User: What is the starting design, and how does it sit on its target?

Advisor: The target is a HicB family antitoxin of a type II toxin-antitoxin system from a Poribacteria bacterium, possibly just one domain.

Target: MPEHKVENTQFQHATILDPVYEEPYIVHLKKEAAGWHGWIPQIPEVECTAKTKKELLNTLATRLREVLQAHEDAWDKQLESDIEAGKLEHLREDTRRAKGEYNRRI

Starting binder: MKITKYEMRKGAKETTIFVNIEPSEGVTAKEVRIHAKILAKLYPGYTVEVEMFTPKGKSSSKLPDDVIITAKIIRFRLKKNPKFPKPPAQ

The two are predicted to dock like this:
């Protein structure tokens, strides 16, 4: 559970890159008694603690890639499943025209 | 339109997915672009590009809206969206 509750308004900010696509993500980080706590607001499951800011940011970049890879894999699996189920064969905008033609035959 | 082929090509940095469609008779360029937009909306983890294959070779998808597509195969090329949205919980 991240310790980012709103009591002290002085979160520090940093930017890390997804190591694959070099896309920037904003990190919120907070000094704690034993080190640093950080998370990515856009993807809150990416969070960790570390002794130094440098270690924190490096660890967050690694965990960011892991989470993004899982999202990529889930989309690939969903698309493959949908194709096998025949769901994409009905992507025409004129599906409404096909429905109208079906209704006339009844 | 009917899907005639599906291919997932895994590269070093990203996976590219190709969906080949046989166009229905009378399909316009506008309809093809609408299908690409629908596909991108259904699968926001990707961006979608359109390629058309005619007997003369590959052509651009920038044809005027009312042009009847004569291509034998239309390919949707799905590339990863760099800001990968979270997939649905399933």
């Amino acid at each position: 559970m991240p310790e980012h509750k709103v009591e002290n308004t002085q979160f520090q900010h940093a930017t890390i890159l997804d190591p694959v696509y070099e896309e920037p993500y904003i990190v919120h980080l907070k000094k704690e008694a034993a080190g640093w706590h950080g998370w990515i607001p856009q993807i809150p499951e990416v969070e960790c603690t570390a002794k130094t800011k440098k270690e924190l940011l490096n660890t967050l970049a690694t965990r960011l890639r892991e989470v993004l890879q899982a999202h990529e894999d889930a989309w690939d699996k969903q698309l493959e499943s949908d194709i096998e189920a025949g769901k994409l064969e009905h992507l025409r905008e004129d599906t409404r025209r096909a429905k109208g033609e079906y209704n006339r035959r009844i | 339109m009917k899907i005639t082929k599906y291919e997932m090509r895994k590269g070093a940095k990203e996976t590219t997915i190709f969906v080949n469609i046989e166009p229905s008779e009378g399909v316009t360029a506008k309809e093809v672009r609408i299908h690409a937009k629908i596909l991108a909306k259904l699968y926001p983890g990707y961006t979608v590009e359109v390629e058309m294959f005619t007997p003369k070779g590959k052509s651009s998808s920038k044809l005027p809206d009312d042009v009847i597509i004569t291509a034998k195969i239309i390919r949707f090329r799905l590339k990863k969206n760099p800001k990968f949205p979270k997939p649905p919980a399933q």

Every structure and outcome here is computed, not measured. The 90-residue binder lies along a helical stretch of the target, with its Tyr43, Pro44 and Tyr46 gathered around target Trp75 and Leu79. Its first helix meets target Leu88, Leu91 and Arg92, and its tail runs past target His71 and Trp75.

User: What does Glu14Ile/Tyr46Leu do to the binder?

Advisor: Predicted binding is reduced, and no reliable pose emerges. Binder Glu14, in a loop, lay against target Tyr21. Tyr46, on the third strand, touched target Trp75 and Leu79 and hydrogen-bonded to Asp76 and the nearby backbone. Leucine lacks that hydroxyl, but either edit could be responsible.

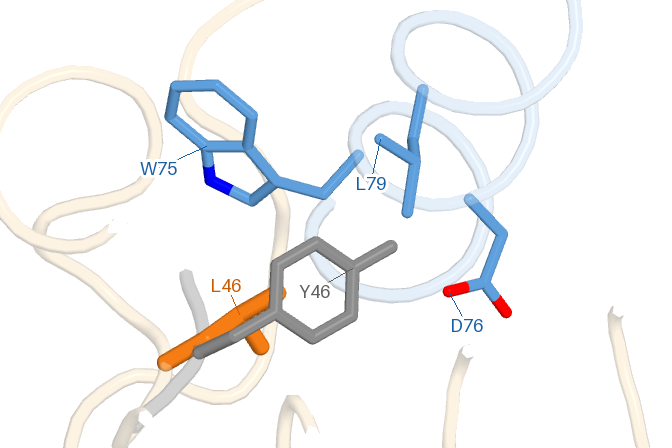
Tyr46Leu overlaid on the earlier pose near target Trp75, Asp76 and Leu79, with the old side chain gray, the new one orange and target residues blue. These views use one predicted model apiece and draw its polar contacts as dashes; the text goes by what most predictions agree on, which may be fewer bonds.

User: And Glu31Asp/Tyr43Trp?

Advisor: This candidate comes out far behind in the prediction, with no dependable pose. The binder's helical Glu31 formed a salt bridge with target Arg92. Its loop residue Tyr43 nestled among target Trp75, Leu79 and Leu88 and hydrogen-bonded to Asp82. Aspartate is shorter and tryptophan bulkier, but their effects cannot be separated.

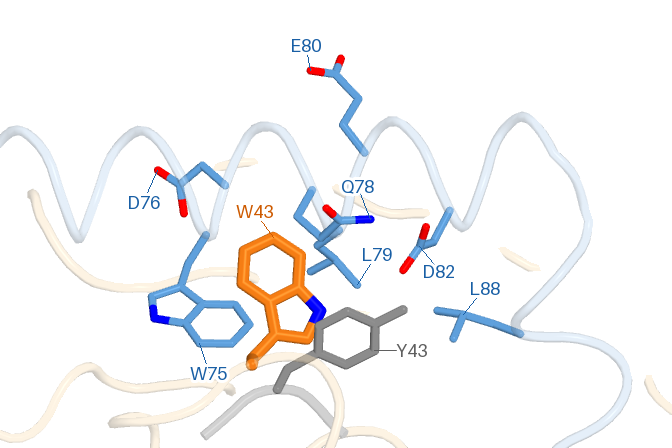
Tyr43Trp overlaid on the earlier pose near target Trp75, Leu79, Asp82 and Leu88.

User: What about Tyr43Lys alone?

Advisor: It is much less likely to bind, by the model, which cannot place it with confidence. Lysine could in principle pair with target Asp82, but probably cannot replace an aromatic ring among those hydrophobic neighbours.

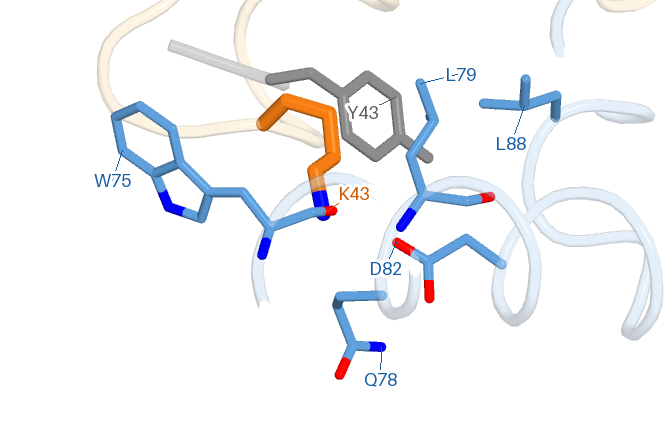
Tyr43Lys beside target Trp75, Leu79, Asp82 and Leu88.

User: How does Ile17Glu fare?

Advisor: The predicted effect is strongly negative, and the pose becomes uncertain. Ile17, on the binder's second strand, rested against target Leu79. Glutamate would put a negative charge beside that leucine and near target Asp76, a likely mismatch with both.

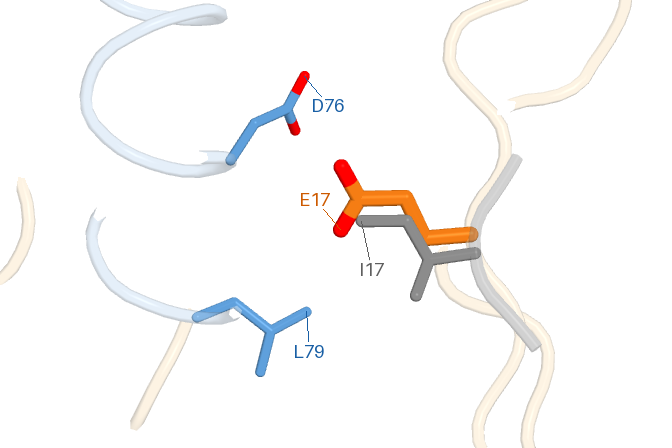
Ile17Glu overlaid on the earlier pose near target Asp76 and Leu79.

User: What happens with Leu78Phe?

Advisor: The modelled interface improves, making this the current lead. Leu78, on the binder's fifth strand, only grazed target Leu79. Phenylalanine settles against it, plausibly filling spare room, and binder Ile38 gains contact with target Thr95.

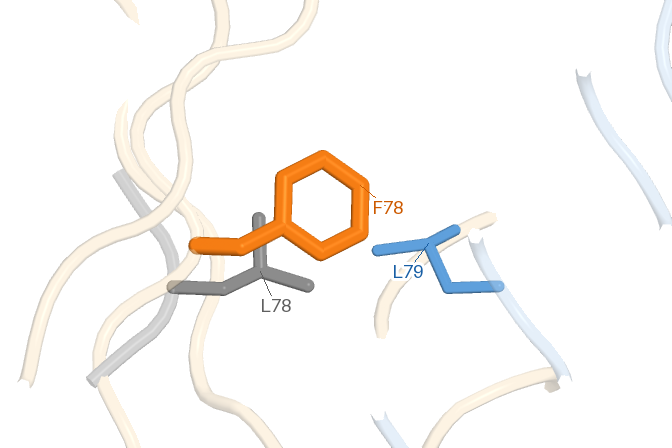
Leu78Phe beside target Leu79.

User: And Ile34Leu?

Advisor: It comes out behind the current lead in the prediction. In the binder's first helix, Ile34 touched target Tyr102, whereas leucine finds no lasting partner. Although binder Leu39 gains contact with target Leu91, isoleucine's branching seems to fit better.

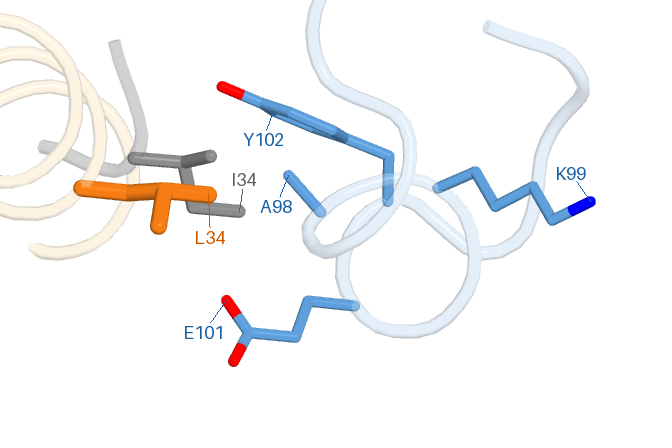
Ile34Leu near target Ala98, Lys99, Glu101 and Tyr102.

User: What does Tyr46Trp do?

Advisor: Predicted binding is sharply reduced. Tryptophan still lies against target Trp75, Asp76 and Leu79, but tyrosine's hydrogen bonds to the Asp76 side chain and the Trp75 and Asp76 backbone disappear. This suggests the hydroxyl matters as well as the ring.

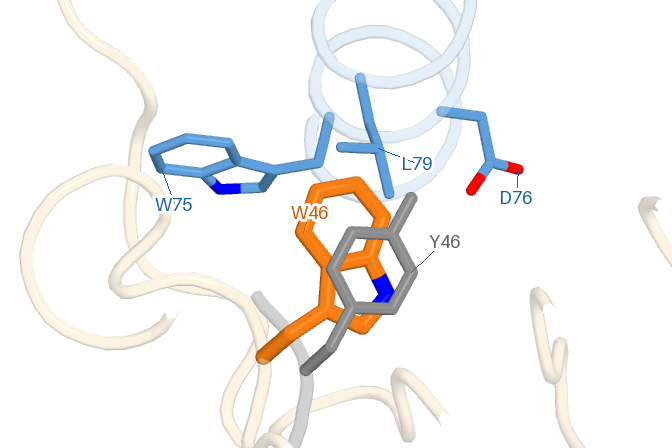
Tyr46Trp beside target Trp75, Asp76 and Leu79.

User: And Ile3Leu?

Advisor: The predicted effect is negative. Either residue, on the binder's first strand, just brushes target Glu89, so the contacts do not explain the result.

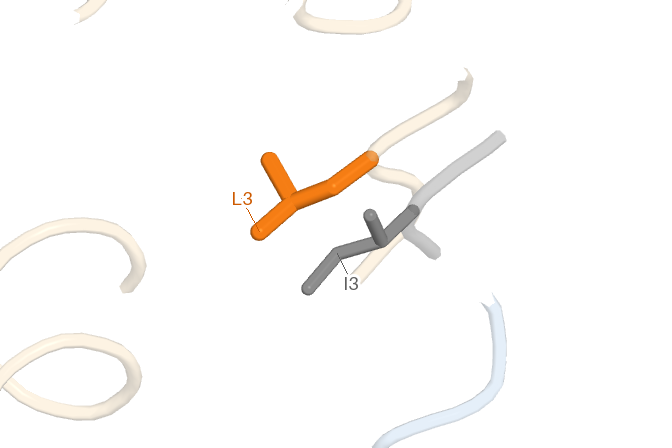
Ile3Leu, with no target residue close enough to draw.

User: How about Pro88Met?

Advisor: Predicted binding is essentially unchanged, so the current lead stays. Pro88, in the binder's tail, rested on target Trp75; methionine only skims target Gln42 and Glu45. The pose shifts, and the tail loses contacts with target His71 and Ala74. New hydrogen bonds from the binder's first strand to target Glu80 and Glu89 may compensate.

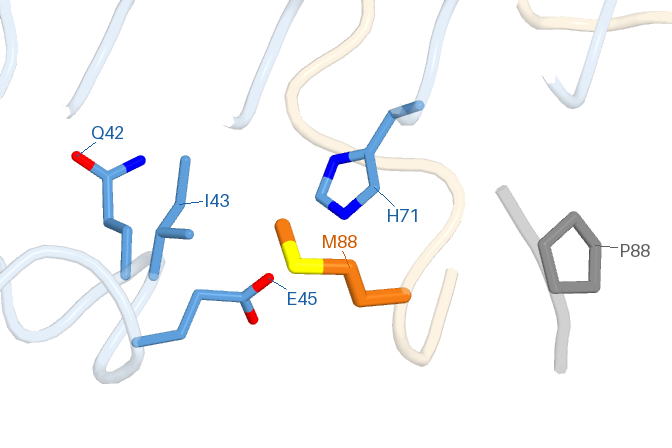
Pro88Met near target Gln42, Ile43, Glu45 and His71, with the old binder overlaid on the new pose.

User: What comes of Pro85Ser?

Advisor: This candidate is more likely to bind, by the model, and becomes the current lead. The tail's Pro85 made a backbone hydrogen bond to target Trp75. In a shifted pose, serine sits against target Tyr25 and Ile43, hydrogen-bonding to Gln42 and, through its backbone, His71. Binder Lys86 takes over the Trp75 bond. The tail's new seating may outweigh the contacts lost, including binder Ile38's with target Thr95.

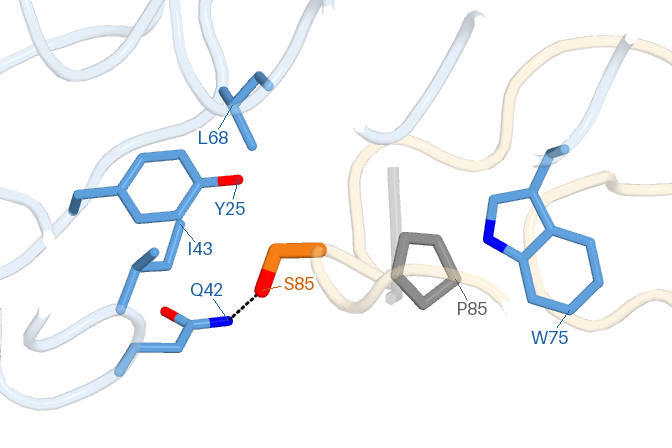
Pro85Ser among target Tyr25, Gln42, Ile43, Leu68 and Trp75.

User: And Met8Arg/Leu42Phe?

Advisor: The pair comes out ahead in the prediction and is carried forward in the current lead. On the binder's first strand, Met8 merely touched target Asp76, while arginine forms salt bridges with Asp76 and Glu80. In its first helix, Phe42 keeps leucine's contact with target Leu91. Binder Tyr6 also gains a hydrogen bond to target Glu84. Charge pairing is a plausible reason, but neither edit is tested alone.

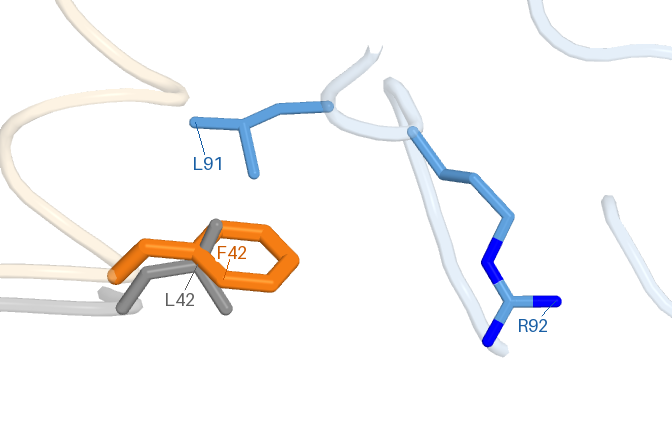
Leu42Phe beside target Leu91 and Arg92.

User: What about Leu39Trp?

Advisor: The modelled interface is about as good as before, and the edit is not kept. Leu39, in the binder's first helix, touched target Leu88; tryptophan also reaches Leu91. Elsewhere, binder Val19 loses target Ile83. The extra bulk seems tolerated without paying off.

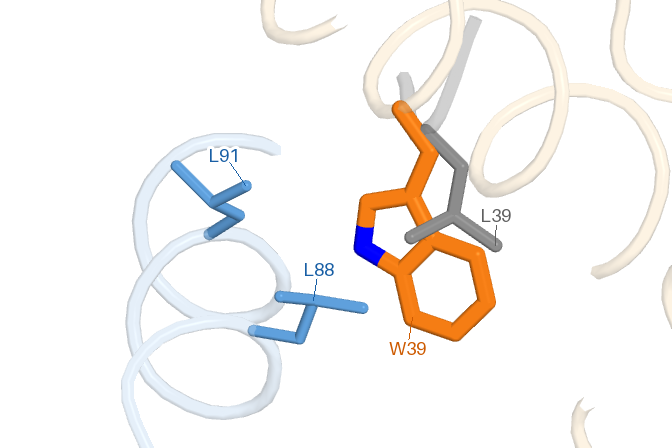
Leu39Trp beside target Leu88 and Leu91.

User: How does Lys86Tyr do?

Advisor: The modelled interface deteriorates badly. Tyrosine in the tail touches target Ile43, Val67 and His71 and hydrogen-bonds to Glu45, but Lys86's backbone bond to target Trp75 is gone. Binder Tyr43 also loses Trp75, and binder Lys83 its salt bridge with target Glu23. Accommodating the ring appears to disturb more valuable contacts.

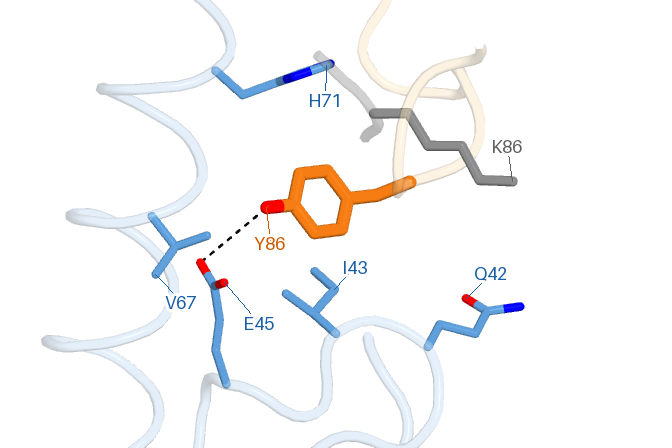
Lys86Tyr among target Gln42, Ile43, Glu45, Val67 and His71.

User: And Pro44Met?

Advisor: The model makes it far less likely to bind and finds no trustworthy pose. Binder Pro44 lay against target Trp75. Its rigid ring may also shape the loop that positions binder Tyr43 and Tyr46, which flexible methionine would do poorly.

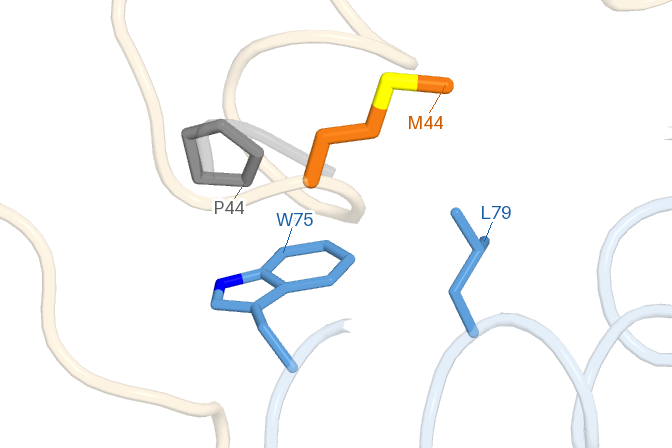
Pro44Met near target Trp75 and Leu79.

User: What does Ile38Ser/Ser85Pro do?

Advisor: The predicted effect is roughly neutral, leaving the current lead in place. The binder's helical Ile38 touched target Leu91, Arg92 and Glu93; serine hardly reaches Leu91. The restored Pro85 loses the hydrogen bond to target Gln42 but keeps serine's other contacts. So this tail position does not seem to require serine, although the two edits could offset each other.

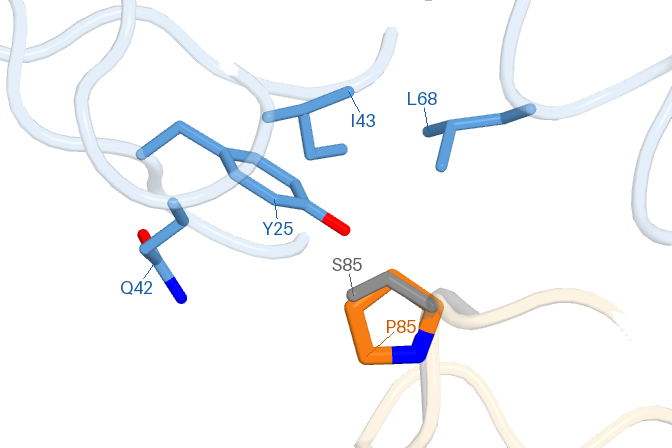
Ser85Pro among target Tyr25, Gln42, Ile43 and Leu68.

User: And Pro88Ile?

Advisor: Predicted binding is reduced. Binder Pro88 now rests on target Ala74, Trp75 and Gln78. Isoleucine loses Ala74, and binder Lys83's salt bridge with target Glu23 goes too. Proline may suit this tail arrangement, though methionine was tolerated in an earlier lead.

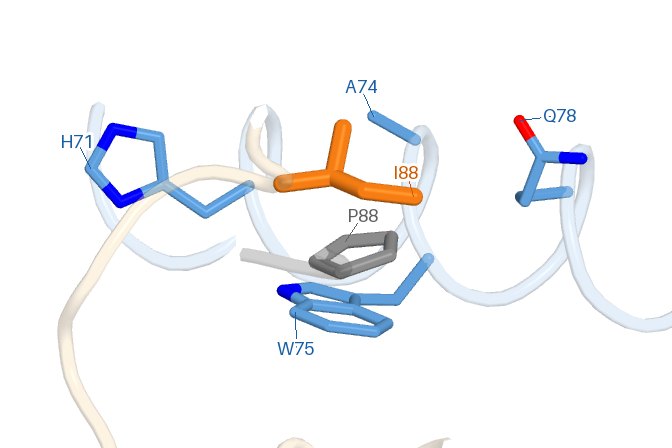
Pro88Ile beside target His71, Ala74, Trp75 and Gln78.

User: What happens with His35Ala/Leu39Trp?

Advisor: It falls far behind in the prediction. His35, in the binder's first helix, lay against target Ile106; alanine only brushes target Thr95. Trp39 again touches target Leu88 and Leu91, while binder contacts with target Gln42, Glu80 and Arg92 are lost. Since Leu39Trp alone was neutral, losing histidine is the likelier cause, at least alongside tryptophan.

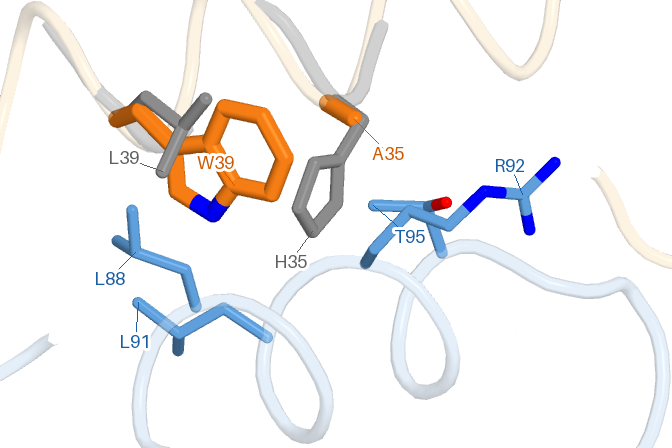
His35Ala/Leu39Trp near target Leu88, Leu91, Arg92 and Thr95, with the old binder overlaid on the new pose.

User: And Tyr43Leu/Lys86Val?

Advisor: The predicted effect is heavily negative, with no convincing pose. Leucine lacks Tyr43's ring and cannot hydrogen-bond to target Asp82, while valine might disturb the tail's backbone bond to target Trp75. Both positions were sensitive to single edits, so neither can take sole blame.

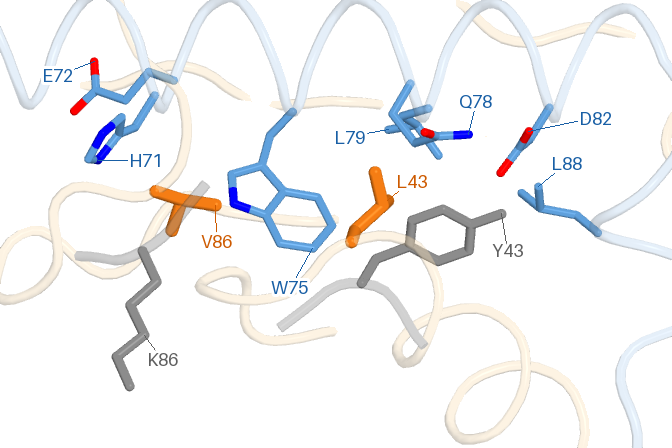
Tyr43Leu/Lys86Val overlaid on the earlier pose near target His71, Trp75, Leu79, Asp82 and Leu88.

User: Which design is best overall?

Advisor: The one carrying Met8Arg/Leu42Phe/Leu78Phe/Pro85Ser. It comes out far ahead of the start in the prediction, with a confidently modelled interface.

Final binder: MKITKYERRKGAKETTIFVNIEPSEGVTAKEVRIHAKILAKFYPGYTVEVEMFTPKGKSSSKLPDDVIITAKIIRFRFKKNPKFSKPPAQ

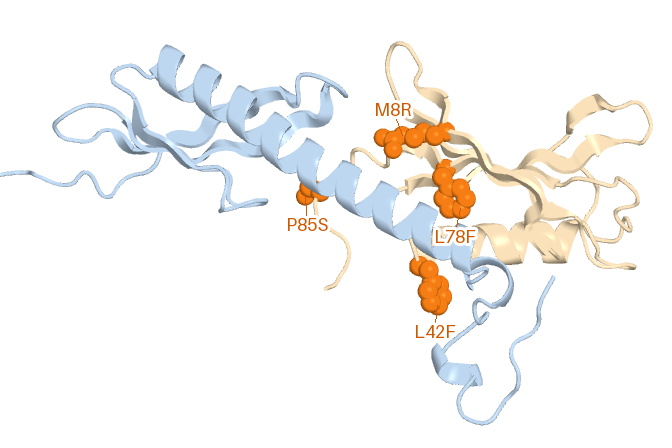
The final complex, with the target pale blue, the binder pale orange and the side chains that differ from the start as orange spheres.

User: So what does this target want from a binder?

Advisor: The predictions favor a snug hydrophobic cover over target Trp75 and Leu79, with hydrogen bonds to neighbouring Asp76 and Asp82. On the binder, that means tyrosines at 43 and 46, proline at 44, a nonpolar residue at 17 and phenylalanine at 78.

Around that core, they favor keeping binder Ile3, Ile34 and probably His35, and a tail that follows target His71 and Trp75, with serine or perhaps proline at 85, lysine at 86 and proline at 88. Binder Arg8 facing target Asp76 and Glu80, and binder Phe42 against target Leu91, are supported only as a pair.

They argue against charge at binder positions 17 and 43, replacing either central tyrosine, and adding bulk at 86 that gains contacts at the expense of those with target Trp75.